# Side-chain preferences of an antibody Fv against a Treponema DUF2764 protein

Target, a DUF2764 family protein from Treponema sp.: MSFYYLMSQLPYFSLSQSSPLPITESYFLELAERNLNEAQLKTLKNISLVPEKKPREIDSSFLTAYYAWERDLRFVLGQIRGQRLKKDFSVPNNLSQSFEILSIARTATGFESPLEAEQFLNEQRFLAIKKLQPMDYFSLDSVYAYGLQLKLALRIKQFNEEAGLAEYRSMYDTILGESK

Starting Fv: VH: DVQLQESGPSLVKPSQTLSLTCSVTGDSSRVPILSWIRKFPGNRLEYMGYVDFSGDAVYNPSLKSRISITRDTSKNQYYLDLNSVTTEDTATYYCANFALSYWGQGTLVTVSA VL: DIVLTQSPATLSVTPGNSVSLSCRASQSVSTFLHWYQQKSHESPRLLIKAVKYLESGIPSRFSGSGSGTDFTLSINSVETEDFGMYFCQQGYSFPFTFGGGTKLEIK

This is the structural model for those sequences.
Amino acid sequence: MSFYYLMSQLPYFSLSQSSPLPITESYFLELAERNLNEAQLKTLKNISLVPEKKPREIDSSFLTAYYAWERDLRFVLGQIRGQRLKKDFSVPNNLSQSFEILSIARTATGFESPLEAEQFLNEQRFLAIKKLQPMDYFSLDSVYAYGLQLKLALRIKQFNEEAGLAEYRSMYDTILGESK
Amino acid sequence: DVQLQESGPSLVKPSQTLSLTCSVTGDSSRVPILSWIRKFPGNRLEYMGYVDFSGDAVYNPSLKSRISITRDTSKNQYYLDLNSVTTEDTATYYCANFALSYWGQGTLVTVSA
Amino acid sequence: DIVLTQSPATLSVTPGNSVSLSCRASQSVSTFLHWYQQKSHESPRLLIKAVKYLESGIPSRFSGSGSGTDFTLSINSVETEDFGMYFCQQGYSFPFTFGGGTKLEIK
């Protein structure tokens, strides 16, 4: 099934832009409601940047692949940081895909600033979505990929606001001598 | 902060095993995976391999039959063993974290008869 | 193994001038290209990770750019403490590999 009418209405955006996002999530979902059936819309509304601890069946090869990729990344990050992950996370079963994830995780652990590490990771997540999305831009999985990219962009804006607030509080404590 | 320190003999005879220790002090939680790197005369650097927190090691294929990297978590120490050395193994040996952002001072090992 | 070729092998510069050091990979390393400085009798020092992320404590006169196979380390207004060896390193494909280095020396 082609989603040409929906996808042709969606504006382009990128993570490197400092300008406001050209679309809200509520408006995107409003357009999607007119173009998706009930099951597809439910799947779109349940998209999350944080995969469930246990994998479950989803009628989307893109979402299944992205959640597997994100689970593998979180698992490898935990191992490299010496952290014990929850036992119900899936263990990676493809060693060749593990090398790319290992490179991302290795680089992330080299940051002294947790804020810079998370910024780097979010850029890698965006690239992973672009790499995993289908070649057919008008497919259902392309709709899901757009929704996931929009959520990621919103998370990055919120994260940067929180990072700015934390930095302000750190400066305030230092000036008052309380952070000793 | 975390500090890495290499130790071991500075002179090894050909055909012997080169054995080095990396001691991790300070916040050892920042080095859950330890790497070994060596620098040959002439400024060529070679990544030798790493060992993770569970004791699983991954080695550069160029060294695969000769190298062993191990750890002792109770001592916060990591070990490099390189078997059957030749004069071509003369190098400064470094330990570092996985991301190569923390390096030891290095130890020069000369392989000579 | 991915081969990293650094050029020039030696770069002579008068302090205050700006320079660019090149690193080229034999195949794509995406953005997993890192830069190190090593002065005489010292350990390598991480300068820039993942092409463009400046390591904490490194002066802002250092910057990096590139992607895929072609990468550049730039030093704006070289200072006397900047002289030494510079290495690029790829962390994309195991075994990780280093470039042959560029020696930055006073003219």

The site comprised a helical face spanning Phe99 to Gly110, nearby helical residues including Ile80, Phe120 and Glu123, and loops at Gln83–Lys87 and Phe111–Glu112. Heavy- and light-chain residues carry the prefixes H: and L:, whereas target residues have none, and numbering is sequential along each chain. Every structure and binding effect described here was computed rather than measured. Each mutant was compared with the reference, the best design up to that point.

## The surroundings of Arg106

The mutant H:A99L/L:F94L/L:F96L was classified as strongly affinity-reducing in the prediction. In the starting Fv, H:Ala99 grazed Arg106, Thr109 and Gly110, L:Phe94 grazed Phe99, and L:Phe96 lay against Arg106. The mutant could not be placed reliably on the target. Leucine may have crowded the helix at H:99, although the substitutions were not separated.

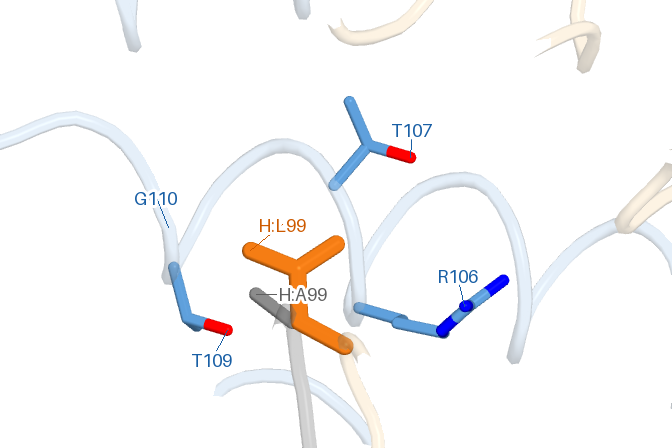
H:A99L beside Arg106, Thr107, Thr109 and Gly110, with the old side chain gray, the new one orange and target residues blue. The close-ups each come from a single predicted structure, whose polar contacts are dashed; the discussion ignores those that don't recur across predictions.

The affinity of H:Y50R/L:E55A/L:F96M was estimated to be far higher than that of the reference, which it replaced. L:Ala55 removed a negative charge close to Glu112, plausibly relieving repulsion, while flexible L:Met96 preserved the packing on Arg106. H:Arg50, replacing a tyrosine that brushed Leu102, brought a like charge near Arg106, which offered no obvious benefit. The pose shifted: H:Ala99 settled against Arg106, whose hydrogen bond passed from the H:Phe98 backbone to that of L:Gly91.

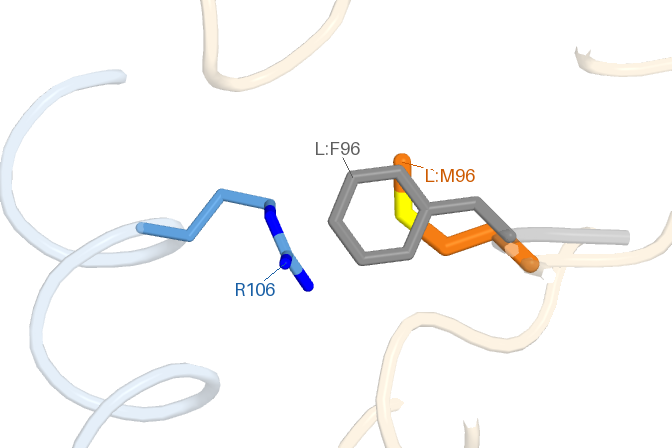
L:F96M next to Arg106.

## The Gln83–Lys87 loop and the light-chain aromatics

Introduced into the binder, H:R30K/H:F53G/H:S54D improved the predicted affinity, and this mutant became the reference. H:Lys30 hydrogen-bonded to the Glu112 backbone, where arginine had made only glancing contact. H:Gly53 gave up phenylalanine's packing on Gln79 and Gln83 but bonded backbone to backbone with Gln83, and H:Asp54 just reached Gln83 and Arg84. In the shifted pose, H:Ile33 packed on Leu85 and H:Arg50 bonded to its backbone, although the L:Lys52–Glu123 salt bridge was lost. Removing the ring may have let the heavy chain approach this loop more closely.

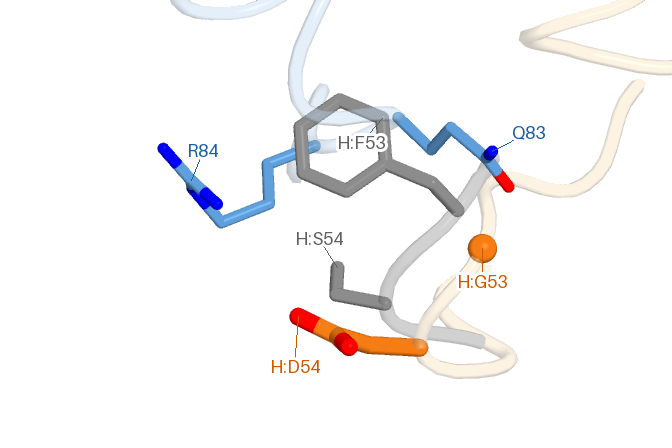
H:F53G/H:S54D near Gln83 and Arg84, with the old binder superposed on the new pose.

Modelled binding after H:A57T/H:V58G/L:Y92W was tentatively reduced. H:Thr57 barely reached Lys87, like the alanine before it, and L:Trp92 covered Phe99 and Glu100 as tyrosine had. H:Gly58, however, lost valine's packing on Lys87, and the bonds from H:Lys30 and H:Arg50 disappeared. A side chain at H:58 may therefore help to steady the loop contact.

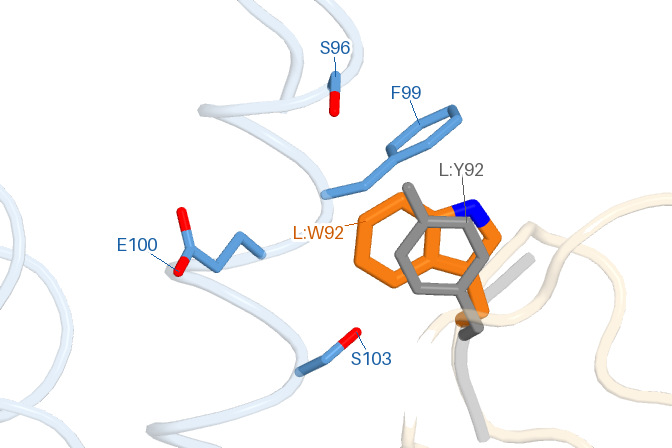
L:Y92W among Ser96, Phe99, Glu100 and Ser103.

Following L:F32Y/L:Y53P/L:S56N/L:Y92W, the complex showed severely impaired binding in the prediction. The original residues had covered Glu100, Ser103 and Ile104 (L:Phe32), Glu112 (L:Ser56), and Phe99 and Glu100 (L:Tyr92). L:Tyr53 had packed on Phe111 and Phe120 while hydrogen-bonding to Glu123. No dependable pose emerged, but proline, which can neither supply an aromatic face nor donate that bond, was a plausible cause.

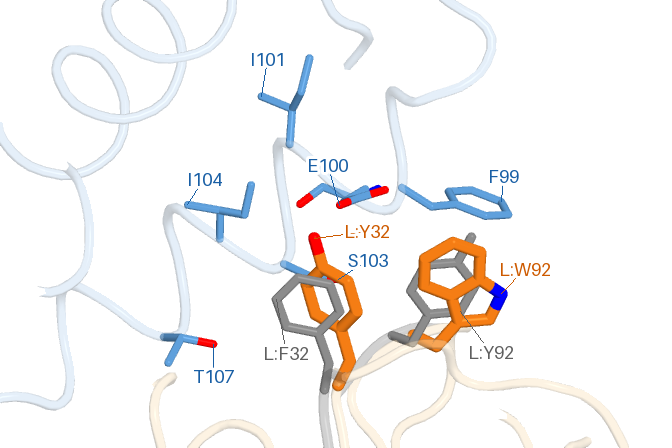
L:F32Y/L:Y92W near Phe99, Glu100, Ser103 and Ile104, with the mutant superposed on the earlier pose.

## The Thr107–Glu112 segment and heavy-chain position 50

H:V58D/L:K49L/L:S56H/L:F94Y was predicted to be a better binder than the reference and took its place. L:Leu49 retained lysine's contacts with Gly110 and Phe111 and added Thr107, suggesting that this uncharged patch suited a hydrophobic side chain. H:Asp58 kept the packing on Lys87 and brought a complementary charge to it. L:His56 lay against Glu112 as serine had, and L:94 remained without steady contact. No substitution could be credited individually.

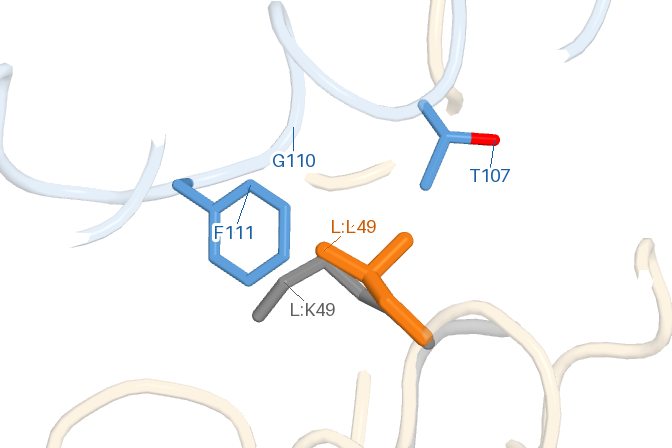
L:K49L against Thr107, Gly110 and Phe111.

The mutant H:R50Y/H:S101N/L:M96F was classified as affinity-reducing in the model. H:Asn101 reproduced serine's bond to the Gly110 backbone, and L:Phe96 still packed on Arg106. H:Tyr50 touched Leu85 but lacked arginine's bond to its backbone, while H:Asp52 lost its packing there. The H:Phe98 bond to Arg106 returned, apparently without compensating for the looser hold on the loop.

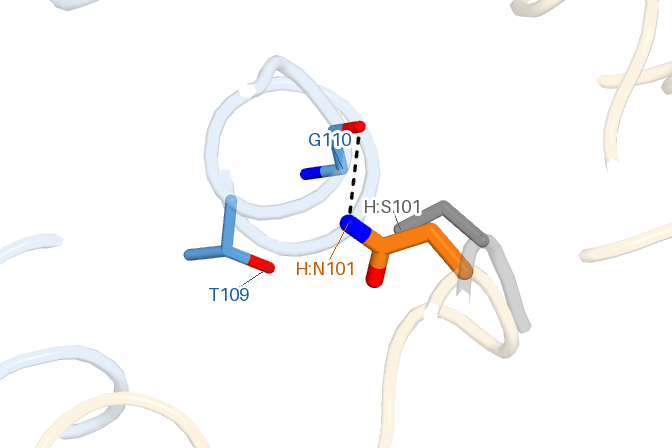
H:S101N beside Thr109 and Gly110.

The affinity of H:R50Y/L:K52Y/L:M96Y was estimated to be lower than that of the reference. L:Tyr52 found new contacts with Thr174 and Ile175, and L:Tyr96 stayed on Arg106, but H:Tyr50 and H:Ile33 both left Leu85. Peripheral packing seemed a poor exchange for contact with that residue.

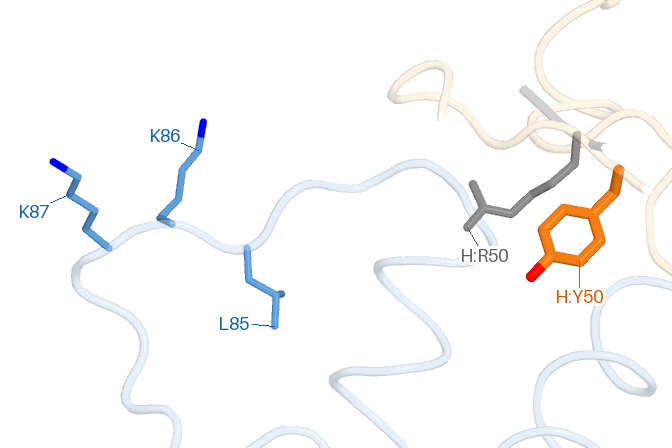
H:R50Y beside Leu85, Lys86 and Lys87.

Introduced into the binder, H:R50S/H:Y102N/L:L49M compromised the predicted affinity. L:Met49 preserved leucine's contacts with Thr107, Gly110 and Phe111. The shorter H:Ser50 and H:Asn102 lost the hydrogen bonds to the Leu85 backbone and Glu112, respectively, presumably for lack of reach.

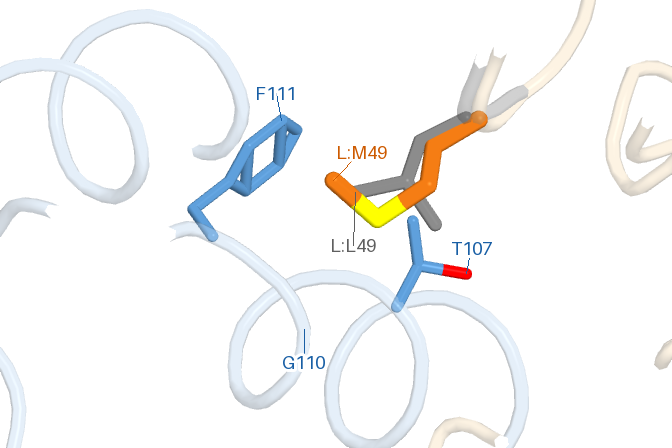
L:L49M against Thr107, Gly110 and Phe111.

Computed binding after H:L34P/H:R50Y/L:H56S was tentatively weaker. Neither residue at H:34 made steady target contact, and L:Ser56 gained a hydrogen bond to Glu112. H:Tyr50 again failed to engage Leu85, while H:Asp52 and H:Asp56 lost their packing on Leu85 and Lys86, respectively. These recurring losses suggested that H:Arg50 anchored the loop, although it was never changed alone.

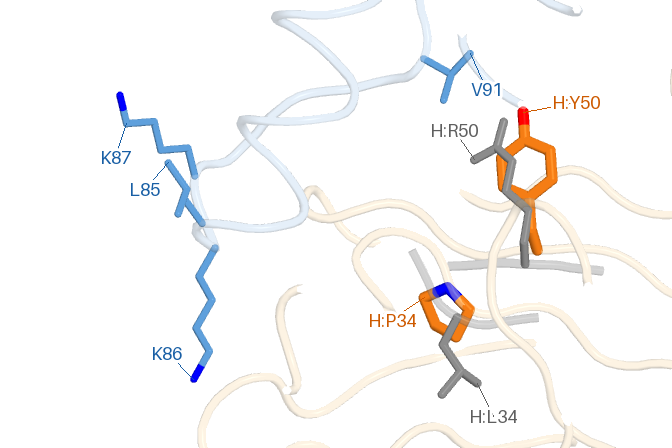
H:L34P/H:R50Y near Leu85, Lys86, Lys87 and Val91.

## The CDR-H2 turn, CDR-H3 and the Phe111–Phe120 patch

Following H:G53A/H:D54G/H:S101Y/L:Y53K, the complex showed greatly impaired binding in the model. In the reference, H:Gly53 bonded to Gln83, H:Asp54 formed a salt bridge with Lys86, H:Ser101 bonded to Gly110, and L:Tyr53 spanned Phe111, Phe120 and Glu123. The mutant yielded no trustworthy pose. Loss of the acid, loss of the ring or added bulk near the target backbone could each have contributed.

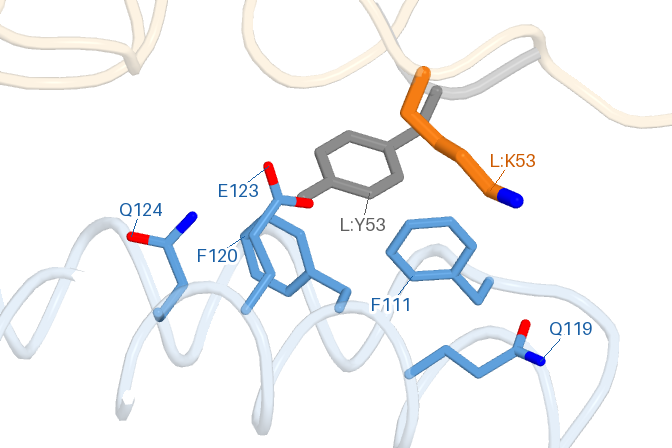
L:Y53K near Phe111, Phe120 and Glu123.

H:G53Y/H:A99T/L:L49D was predicted to be a much poorer binder than the reference. Its placement was too uncertain to assign contacts. Aspartate probably put a poorly solvated charge on the patch that L:Leu49 had covered, and threonine enlarged the small residue against Arg106. Tyrosine at H:53 may have disturbed the fit to Gln83, although phenylalanine had been accommodated there in earlier poses.

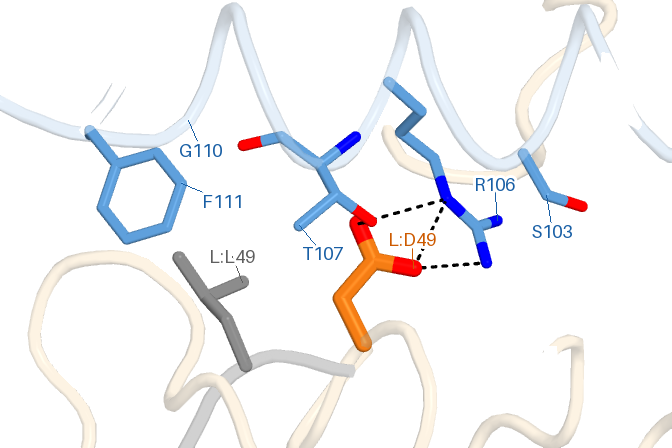
L:L49D near Arg106, Thr107, Gly110 and Phe111.

The mutant H:K30Y/H:F98Q/L:H34Y was classified as strongly affinity-reducing in the prediction. H:Phe98 had packed on Ile80, Leu85, Leu102 and Arg106, whereas glutamine retained only Arg106. The pose moved, and H:Ile33 also left Ile80 and Leu85. H:Tyr30 exchanged the Glu112 bond for packing on Gly82. L:Tyr34 gained packing on Arg106 and a bond to Thr107, but these apparently could not replace the hydrophobic cluster.

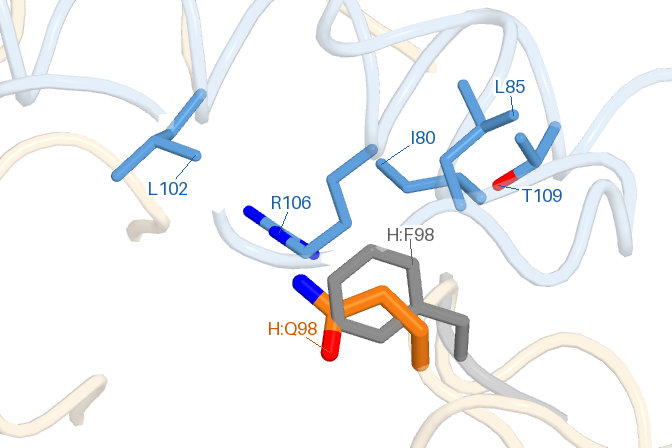
H:F98Q among Ile80, Leu85, Leu102 and Arg106.

The affinity of H:D56L/H:A99V/L:Y53R/L:Y92F was estimated to be far below that of the reference. H:Leu56 lost aspartate's packing on Lys86 and its bond to the Lys87 backbone. L:Arg53 kept contact with Phe111 and Phe120 and formed a salt bridge with Glu123. In the shifted pose, H:Val99 and L:Phe92 made backbone hydrogen bonds to Arg106 and Ser103, respectively, but L:92 left Phe99 and the H:Arg50–Leu85 bond broke. Gains along the helices again seemed insufficient to offset release of the loop.

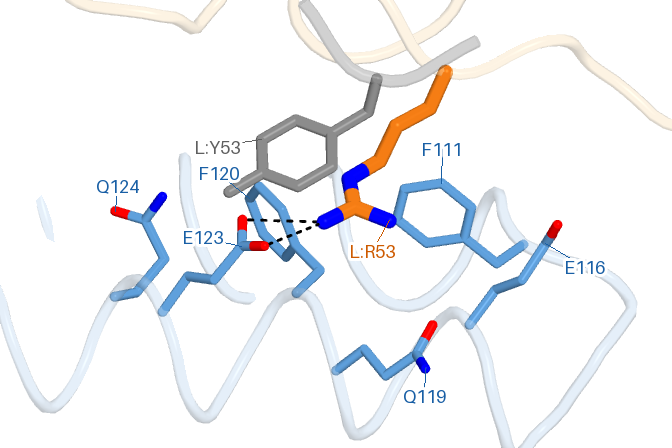
L:Y53R near Phe111, Phe120 and Glu123.

## Requirements of the site

The best design carried H:R30K/H:Y50R/H:F53G/H:S54D/H:V58D and L:K49L/L:E55A/L:S56H/L:F94Y/L:F96M. It had a confidently modelled interface and was predicted to bind far better than the starting Fv.

Final Fv: VH: DVQLQESGPSLVKPSQTLSLTCSVTGDSSKVPILSWIRKFPGNRLEYMGRVDGDGDADYNPSLKSRISITRDTSKNQYYLDLNSVTTEDTATYYCANFALSYWGQGTLVTVSA VL: DIVLTQSPATLSVTPGNSVSLSCRASQSVSTFLHWYQQKSHESPRLLILAVKYLAHGIPSRFSGSGSGTDFTLSINSVETEDFGMYFCQQGYSYPMTFGGGTKLEIK

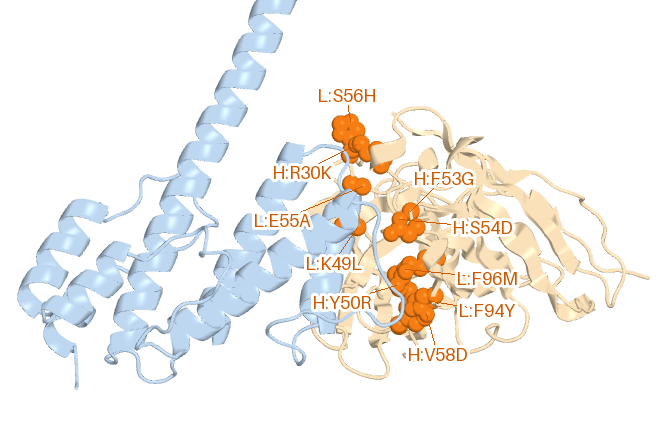
The final complex, with the target pale blue, the binder pale orange and side chains that differ from the start as orange spheres.

Because substitutions were always combined, the preferences of individual positions remained inferences. On the heavy chain, the predictions favored a close hold on the Gln83–Lys87 loop: arginine at H:50 to reach the Leu85 backbone, glycine at H:53, and aspartates at H:54, H:56 and H:58 facing Lys86 and Lys87. They also favored hydrophobic H:Ile33 and H:Phe98 against Ile80 and Leu85, a small residue at H:99, and hydrogen-bond donors at H:30, H:101 and H:102 for Gly110 and Glu112.

On the light chain, the predictions favored aromatic residues at L:32 and L:92 along the helix, methionine at L:96 against Arg106, leucine at L:49, and tyrosine at L:53 to span Phe111, Phe120 and Glu123. They argued against acids at L:49 or L:55, a polar residue at H:98, greater bulk at H:99, and new contacts won at the expense of the Leu85 loop.